# Reading the interface of a PC4-domain minibinder

A tryptophan, with its broad aromatic ring, lies among leucine, isoleucine and proline side chains at the binding site of this target, the transcriptional coactivator p15 (PC4) C-terminal domain-containing protein from Volvox reticuliferus. The binder is a helical miniprotein of 91 residues. All structures and binding effects here are computed, and none has been tested by experiment.

Target sequence: MLPGKKGIALSPADWATLSSHLADVDAALKRRDMGFCLQLSGMRRVSLSEFKGVTYVGVREYYDKGSGELVPGQKGLNMNPAQWGACVAGAPAITAALQQAQAGR

Starting binder: MYDEIIKLLKEIVKQISDPDVRFFMLKIVNRIKKVLEKASPEGRARLIINAYLGFVGLNEEDFEEFYEETKDNKDDEEAVKKLLKYLEEDQ

Predicted starting complex, target first:
Amino acid sequence: MLPGKKGIALSPADWATLSSHLADVDAALKRRDMGFCLQLSGMRRVSLSEFKGVTYVGVREYYDKGSGELVPGQKGLNMNPAQWGACVAGAPAITAALQQAQAGR
Amino acid sequence: MYDEIIKLLKEIVKQISDPDVRFFMLKIVNRIKKVLEKASPEGRARLIINAYLGFVGLNEEDFEEFYEETKDNKDDEEAVKKLLKYLEEDQ
Repeated sequence: MLPGKKGIALSPADWATLSSHLADVDAALKRRDMGFCLQLSGMRRVSLSEFKGVTYVGVREYYDKGSGELVPGQKGLNMNPAQWGACVAGAPAITAALQQAQAGR
Repeated sequence: MYDEIIKLLKEIVKQISDPDVRFFMLKIVNRIKKVLEKASPEGRARLIINAYLGFVGLNEEDFEEFYEETKDNKDDEEAVKKLLKYLEEDQ
């Protein structure tokens, strides 16, 4: 099992950052660029991981273990390539709905 | 209101093979719509983002587990809160 498998709730700001870099993440996934990292707000990062030959796009919260070293925490989600594709496909609808929600009723 | 995101959630649900689970989850999507109509702007934003990403991330077994835990719940807001809580747990 992948480490730190508790889910994570993205803020609107985190979504804005992620959604503005979807092409970068997608390209990194297709190249299996395991060094890819996209910083979100606070201690959250988007990165890639691999388990049993499958590359996942992960969104995960990190924390300082007291030494200044950041380590992955338990809160996160992982998406296989098909799930990531569905995330990308839905992004315009999410963004449009957020614009409507933040403008009020 | 929110028609496109609701449509996308329903398309994910329609792929569920167990008809009892599929029907229940279609009702959950309708409950999400009702909650969105009454929620604050911040609450709506968080629900939209995390319901969609959550549904994308769930497999058939996850949907079955949520169904069994929630199938007798009648309160729309409580059911949606249980969904959001379920989506934040380890899958």

At the start, binder helix 3 lies across target Trp15, Ile94 and Leu98, helix 1 meets target Ala93 and Ile94, and helix 5 and the tail run beside the target's N-terminal loop. Substitutions always refer to the binder. Each candidate is built from and compared with the template, the best design so far.

## The tail and the helical face

Q: Glu89, in the binder's tail, grazes target Lys6 and Gly7. Does E89Q weaken or strengthen the predicted association?

A: It does neither, and the template stays. Gln89 remains loosely against the same loop, while binder Gln91 gains a main-chain hydrogen bond to target Lys5. The negative charge at position 89 appears dispensable.

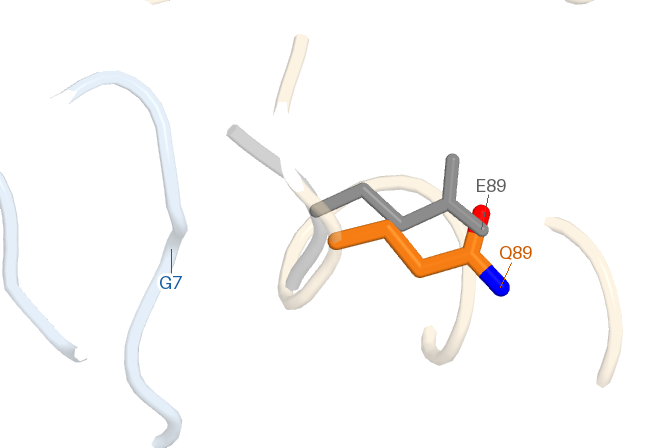
E89Q is shown beside target Gly7, with the old side chain gray, the new one orange and the target blue. Only one of the repeated predictions is pictured each time, with dashes for its possible hydrogen bonds; only those that persist from model to model count as bonds in the text.

Q: Ala45, on binder helix 3, just reaches target Pro12, Leu98, Ala101 and Gln102. If we make A45E, do we lose affinity?

A: No, predicted affinity is kept, and the template is unchanged. Glu45 rests on target Pro12 and Leu98 and hydrogen-bonds to Gln102, while binder Leu53 leaves target Cys87. The cost of placing a charge beside nonpolar groups may offset the new bond.

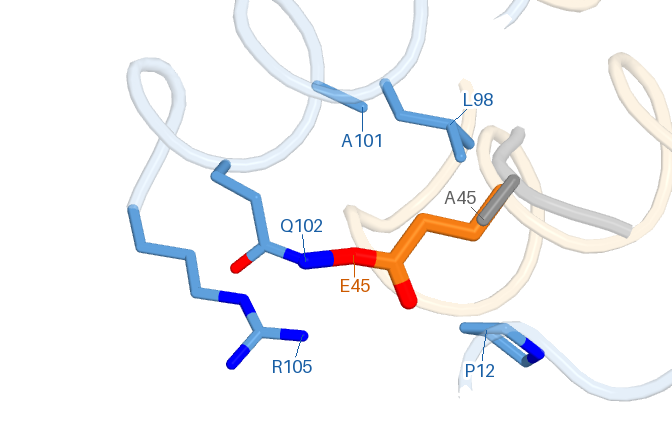
A45E is shown with target Pro12, Leu98, Ala101 and Gln102.

Q: Ile5, on binder helix 1, sits against target Ile94. Does I5R make this a better binder?

A: No, it is predicted to be a far worse one and is dropped. The complex cannot be modelled reliably, so the arginine's contacts are unknown. A long, charged side chain probably suits this hydrophobic spot poorly.

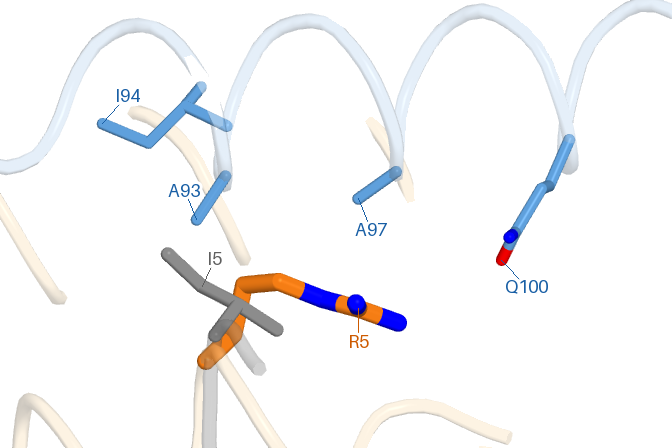
I5R is shown with target Ala93, Ile94, Ala97 and Gln100.

Q: Lys38, on binder helix 2, has no lasting contact with the target. Does K38L weaken or strengthen the association?

A: Neither, by prediction, so Lys38 stays. Leucine also fails to engage the target, which suggests that the position lies outside the working interface.

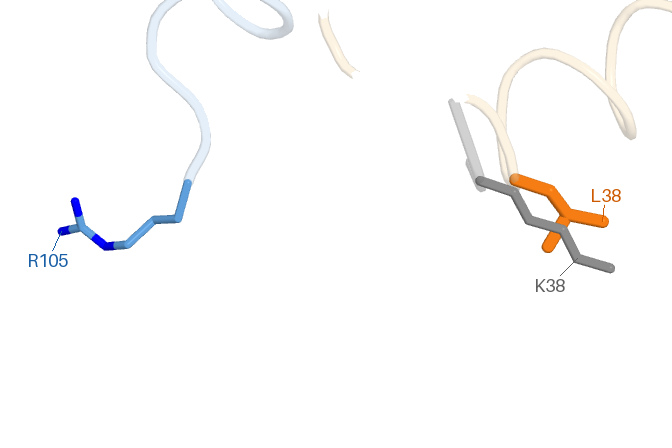
K38L is shown with target Arg105.

## Helix 5 and the hydrophobic patch

Q: Glu88, on binder helix 5, leans on target Ala9. If we make E88A, do we lose affinity?

A: No, we gain predicted affinity, and E88A enters the template. Ala88 keeps target Ala9 and adds Ile8. A methyl group plausibly fits these nonpolar neighbors better than a carboxylate, which prefers to stay in water.

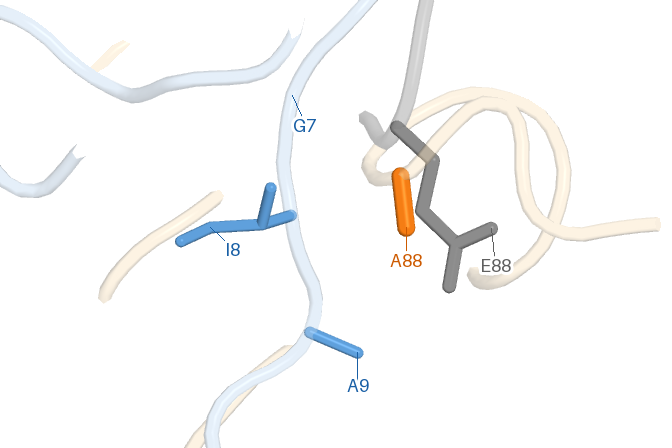
E88A is shown with target Gly7, Ile8 and Ala9.

Q: On binder helix 3, Ile49 contacts target Pro12, Trp15 and Leu98, and Leu53 contacts target Leu10, Trp15 and Cys87. Glu69, on binder helix 4, meets target Leu2. Does I49M/L53Y/E69K improve the binder?

A: No, predicted binding is far worse, and the template stands. No trustworthy arrangement of the complex emerges. Tyrosine may be too bulky for the space beside target Trp15, but the methionine or the charge reversal could also be responsible.

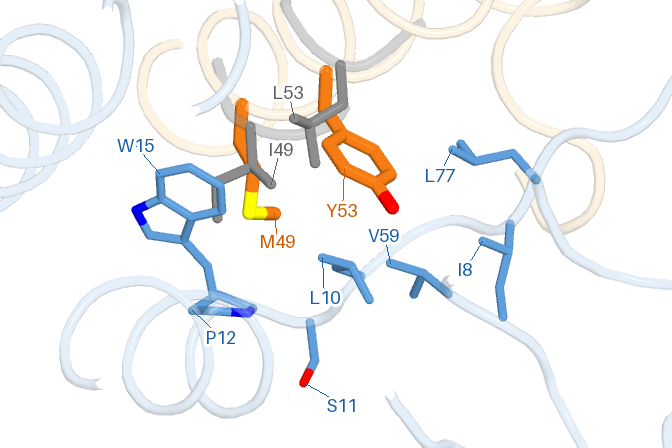
I49M/L53Y is shown with target Leu10, Pro12, Trp15 and Leu77.

Q: Leu8, on binder helix 1, skims target Gly90 and Ala93. Does L8Q weaken or strengthen the association?

A: It does neither in the model and is not retained. Gln8 brushes the same target residues and Ala89. Such a glancing position probably leaves a polar group access to water.

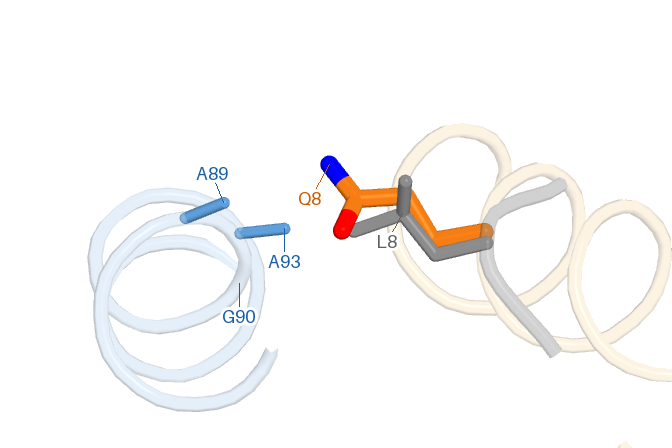
L8Q is shown with target Ala89, Gly90 and Ala93.

Q: In the current template, binder Ile5 nestles against target Ala93 and Ile94. If we make I5M, do we lose affinity?

A: Yes, predicted affinity falls, so Ile5 stays. Met5 holds target Ile94 but loses Ala93, and binder Leu53 parts from target Cys87. Taken with I5R, this suggests that isoleucine's compact, branched shape matters as well as its hydrophobicity.

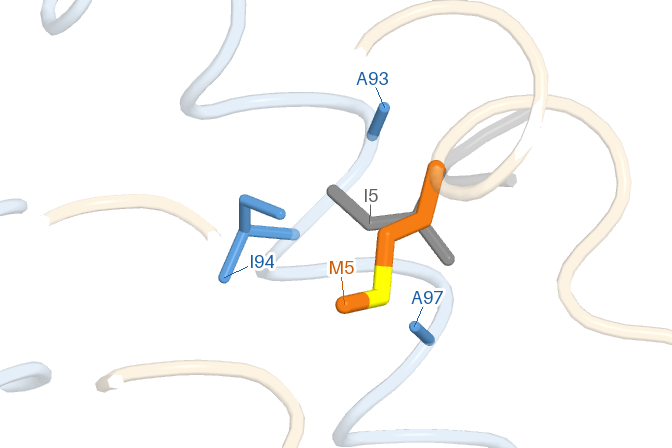
I5M is shown with target Ala93, Ile94 and Ala97.

## The rim and the target's N-terminal loop

Q: Arg44, early in binder helix 3, lies against target Ala101. Does R44A make this a better binder?

A: Yes, it is predicted to, and R44A joins the template. Ala44 only grazes target Ala101, so the contacts do not explain the gain. Alanine may steady the helix, or losing the positive charge may ease repulsion from target Arg105.

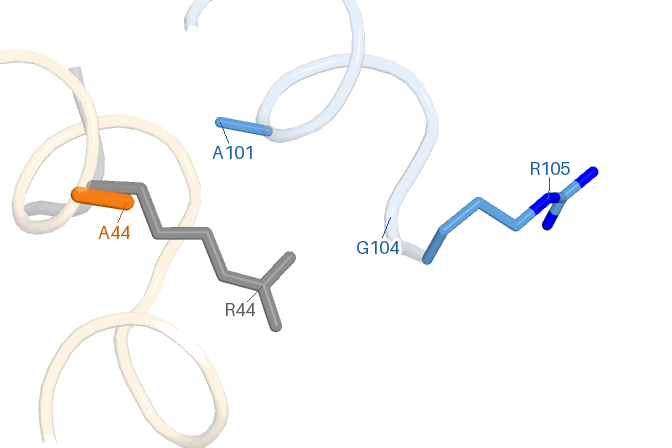
R44A is shown with target Ala101, Gly104 and Arg105.

Q: Leu87, on binder helix 5, makes faint contact with target Gly7. Does L87F weaken or strengthen the association?

A: Neither is predicted, and Leu87 remains. Phe87 forms a main-chain hydrogen bond with target Gly7. That bond does not involve the ring, so the added bulk seems to contribute little.

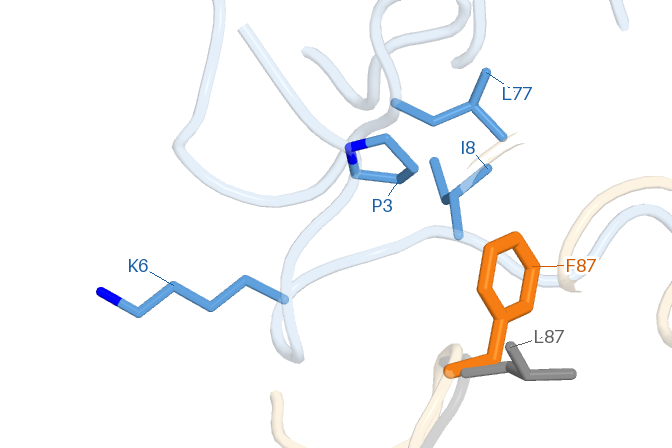
L87F is shown with target Pro3, Lys6, Ile8 and Leu77.

Q: Binder Glu4, on helix 1, touches target Ala93, and binder Ile49 sits among target Pro12, Trp15 and Leu98. Binder Tyr86, on helix 5, has no stable partner, while Glu89 now rests on target Lys6. If we make E4L/I49L/Y86F/E89L, do we lose affinity?

A: Yes, predicted affinity falls steeply, and the candidate is discarded. Leu4 keeps target Ala93, while Phe86 and Leu89 hold nothing steadily. Leu49 keeps target Trp15 but trades Pro12 and Leu98 for Leu10 and Ser11, and binder Tyr2 loses target Ala97 and Gln100. Different branching at position 49 may shift the fit, although no single substitution can be blamed.

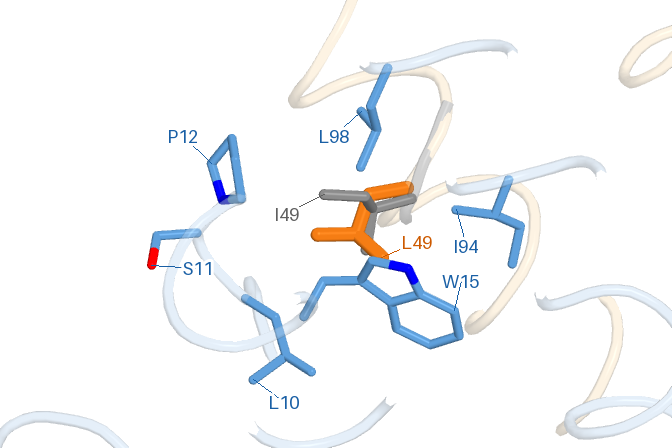
I49L is shown with target Leu10, Ser11, Pro12, Trp15 and Leu98.

Q: Binder Tyr86 makes no consistent contact with the target. Does Y86E alone give a better binder?

A: No, the prediction is a worse one, and Tyr86 is kept. Glu86 lightly meets target Leu2 and Lys5, binder Ile49 gains target Leu10, and binder Glu69 hydrogen-bonds to the backbone of target Met1. These additions do not explain the loss. Perhaps the ring supports the binder's own fold.

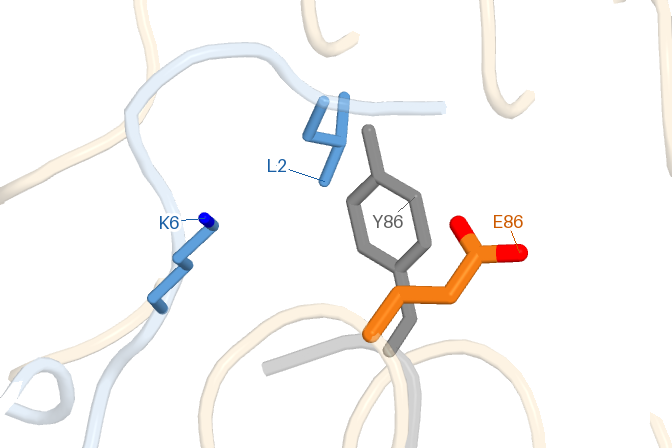
Y86E is shown with target Leu2 and Lys6.

## Helix 3 and its flanks

Q: Binder Ala45 now rests on target Pro12, and binder Ile49 on target Pro12, Trp15 and Leu98. Leu58, in the loop after binder helix 3, has no regular partner. Does A45G/I49V/L58M weaken or strengthen the association?

A: Computed binding is about the same, and the template holds. Gly45 skims target Pro12 and Leu98, Val49 contacts target Leu10, Trp15 and Leu98, and Met58 stays unengaged. Binder Glu65 gains a salt bridge to target Lys5. Valine may be tolerated because it shares isoleucine's β-branching, though the other changes could mask a cost.

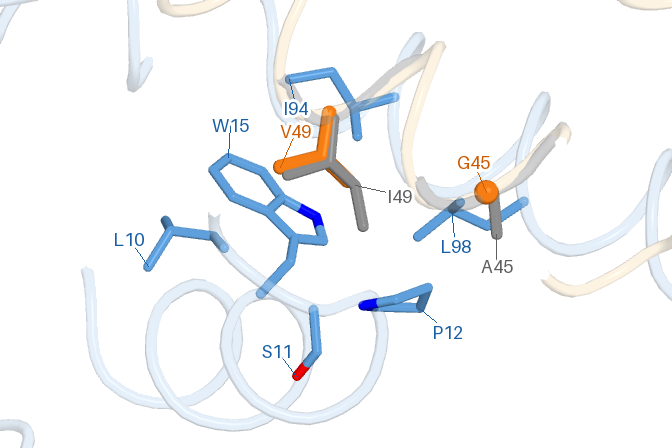
A45G/I49V is shown with target Leu10, Pro12, Trp15 and Leu98.

Q: Pro41, on binder helix 3, grazes target Ala101 and Gln102. Glu65, on binder helix 4, has no firm contact, and binder Glu89 leans on target Lys6. If we make P41E/E65R/E89G, do we lose affinity?

A: No, predicted affinity rises, and this becomes the template. Glu41 settles against target Gln102, Arg65 just reaches target Met1, and Gly89 brushes target Lys6, Gly7, Ile8 and Lys75. Binder Leu87 gains a main-chain hydrogen bond with target Ile8, while binder Leu53 loses target Cys87. Glycine's flexibility may help the tail follow the target loop, but the gain belongs to the whole set.

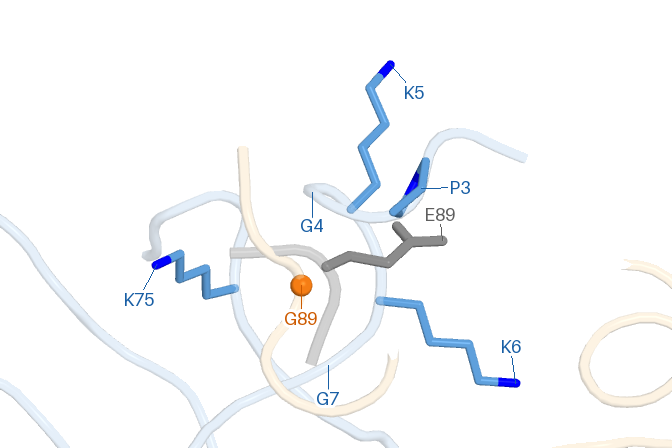
E89G is shown with target Lys5, Lys6, Gly7 and Lys75.

Q: Binder Leu8 still only skims target Gly90 and Ala93. Does L8M make this a better binder?

A: No, it is predicted to be no different, and Leu8 stays. Met8 lies more fully against both target residues. Since glutamine is also neutral here, the position appears to be a tolerant edge.

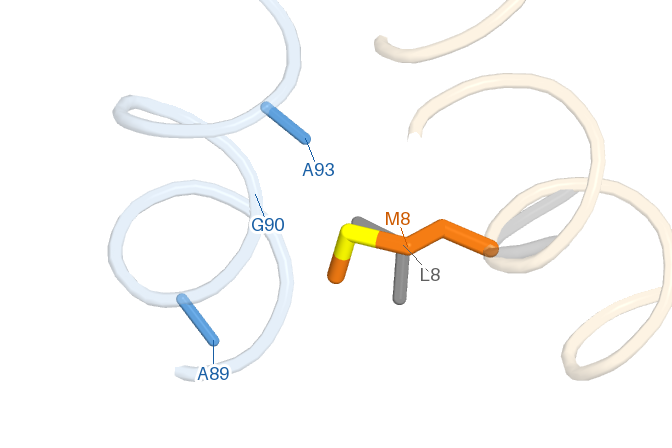
L8M is shown with target Ala89, Gly90 and Ala93.

Q: Asn50, on binder helix 3, touches target Ala9 and hydrogen-bonds to the backbone of target Leu10. Does N50A weaken or strengthen the association?

A: It weakens the modelled association, so Asn50 is retained. Ala50 loses the bond and merely brushes target Ile8. Its neighbors rearrange: binder Arg46 and Ile49 leave target Pro12, and binder Leu53 trades target Leu10 for Cys87. The amide probably satisfies an exposed backbone group and keeps the target loop aligned with helix 3.

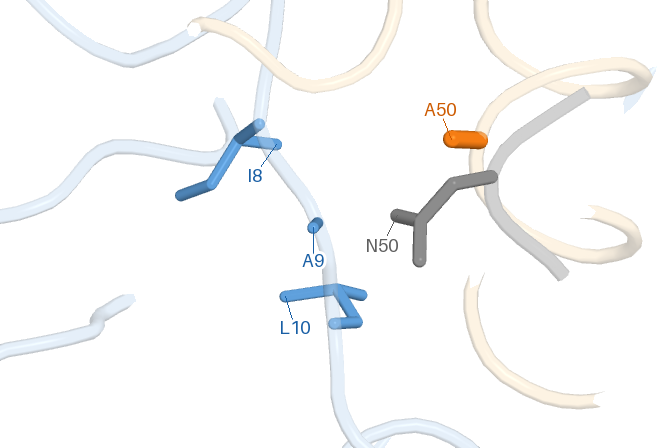
N50A is shown with target Ile8, Ala9 and Leu10.

## Along helix 3 and the adjoining loops

Q: On binder helix 3, Glu41 meets target Gln102, Leu53 contacts target Leu10 and Trp15, and the Gly57 backbone hydrogen-bonds to target Lys6. Asp62, on binder helix 4, forms a salt bridge with that lysine. If we make E41Q/L53V/G57S/D62E, do we lose affinity?

A: No, a gain is predicted, and the set is carried forward. Gln41 keeps target Gln102 and hydrogen-bonds to target Arg105, while Val53 preserves leucine's contacts. Ser57 touches target Leu77 and makes backbone hydrogen bonds to target Lys5 and Gln83, and Glu62 pairs with target Lys5. Binder Ile49, Val56 and Ala88 gain target Leu10, Cys87 and Ala9, respectively. The smaller valine may let the helix settle while polar groups secure its ends, but these effects are not isolated.

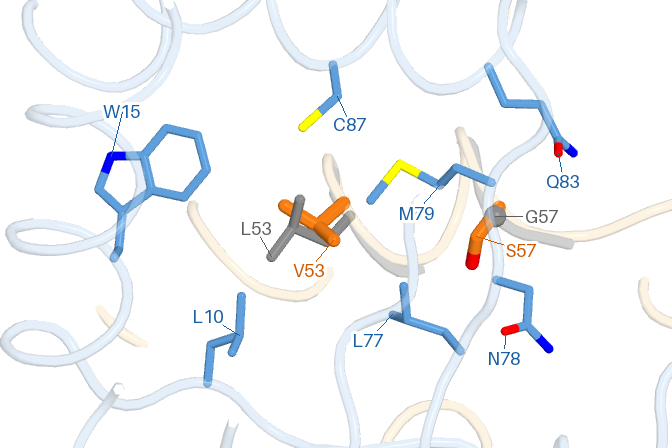
L53V/G57S is shown with target Leu10, Trp15, Leu77, Gln83 and Cys87.

Q: Binder Glu4 touches target Ala93, and binder Gln41 engages target Gln102 and Arg105. Farther along binder helix 3, Arg46 lies on target Ser11 and Pro12, and Ile48 on target Ile94, Ala97 and Leu98. Does E4D/Q41E/R46Q/I48L improve the binder?

A: No, it is expected to bind far worse and is set aside. Asp4 scarcely reaches target Ala93, Glu41 moves to target Ala101, and Leu48 keeps only target Ile94. Gln46 exchanges its packing for a hydrogen bond to the backbone of target Leu10, and binder Tyr2 loses its bond to target Gln100. Thinner packing along the target's last helix is a plausible cause. Glu41 belonged to an earlier template, so it seems unlikely to be the whole explanation.

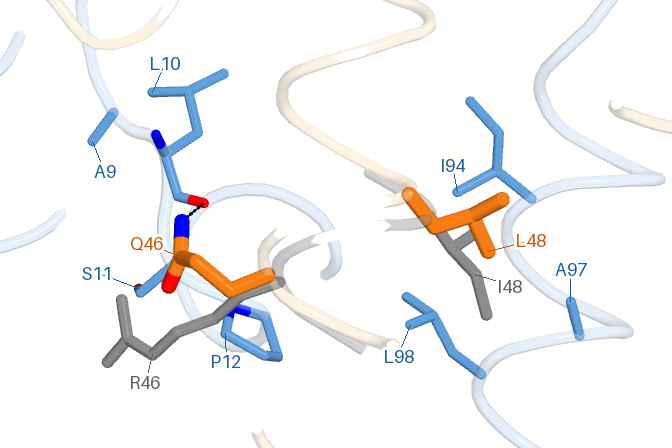
R46Q/I48L is shown with target Leu10, Ser11, Pro12, Ile94, Ala97 and Leu98.

Q: Binder Met1 rests on target Gln100, and binder Gln41 holds target Gln102 and Arg105. Binder Leu58 grazes target Lys5 and Gln83, and binder Gly89 shares a main-chain hydrogen bond with target Lys6. Does M1Y/Q41T/L58D/G89Y weaken or strengthen the association?

A: It greatly weakens the predicted association, and the template stands. Tyr1 hardly meets target Gln100, and Thr41 gives up target Arg105 for a bond to the backbone of target Ala101. Asp58 forms a salt bridge with target Lys5, and Tyr89 lies against target Lys75. The backbone bonds from binder positions 57, 87 and 89 to the target's N-terminal loop disappear. A bulky ring replacing glycine may displace that loop, though the other substitutions could share the blame.

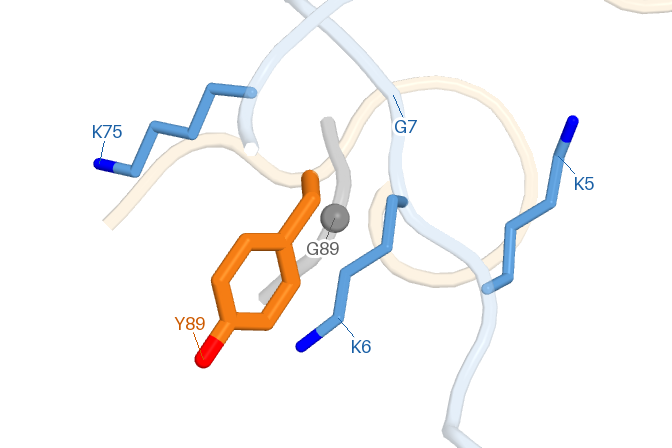
G89Y is shown with target Lys5, Lys6, Gly7 and Lys75.

## The assembled interface

The best design carries P41Q/R44A/L53V/G57S/D62E/E65R/E88A/E89G and is predicted to bind far better than the starting binder.

Final binder: MYDEIIKLLKEIVKQISDPDVRFFMLKIVNRIKKVLEKASQEGAARLIINAYVGFVSLNEEEFERFYEETKDNKDDEEAVKKLLKYLAGDQ

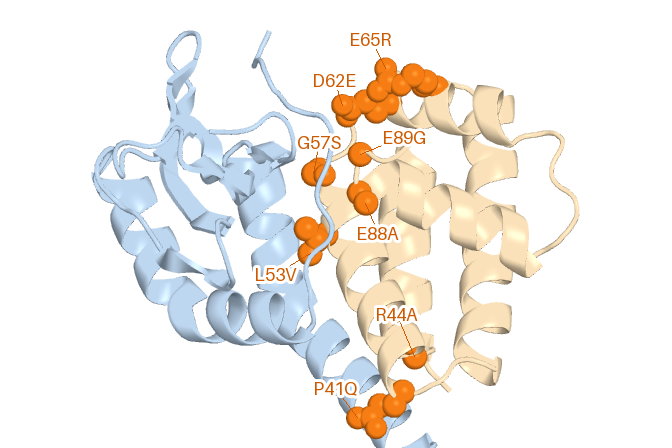
The final complex shows the target in pale blue, the binder in pale orange and the side chains that differ from the start as orange spheres.

## What this target wants from a binder

The predictions favor compact, β-branched hydrophobic side chains at the center: binder Ile5 and Ile48 against target Ile94 and Ala97, and binder Ile49 and Val53 against target Leu10 and Trp15. Binder Tyr2, Tyr52 and Val56 extend this surface, although no candidate varies them.

Around that center, the models favor hydrogen bonding, most clearly from the binder's Asn50 amide to the backbone of target Leu10. Alanine helps on its own at binder positions 44 and 88. Binder Gln41 beside target Arg105, binder Ser57 and Glu62 beside target Lys5, and a flexible Gly89 in the tail are, like Val53, supported only in combination.

The predictions argue against long side chains at binder position 5, removal of the Asn50 amide, and glutamate in place of Tyr86. Less certainly, because they come with other substitutions, they disfavor leucine at 48, leucine or methionine at 49, and tyrosine at 53 or 89. Added contact at rim positions 8 and 45 brings no predicted gain, so the priority is to preserve the central packing and the backbone pairing with the target's N-terminal loop.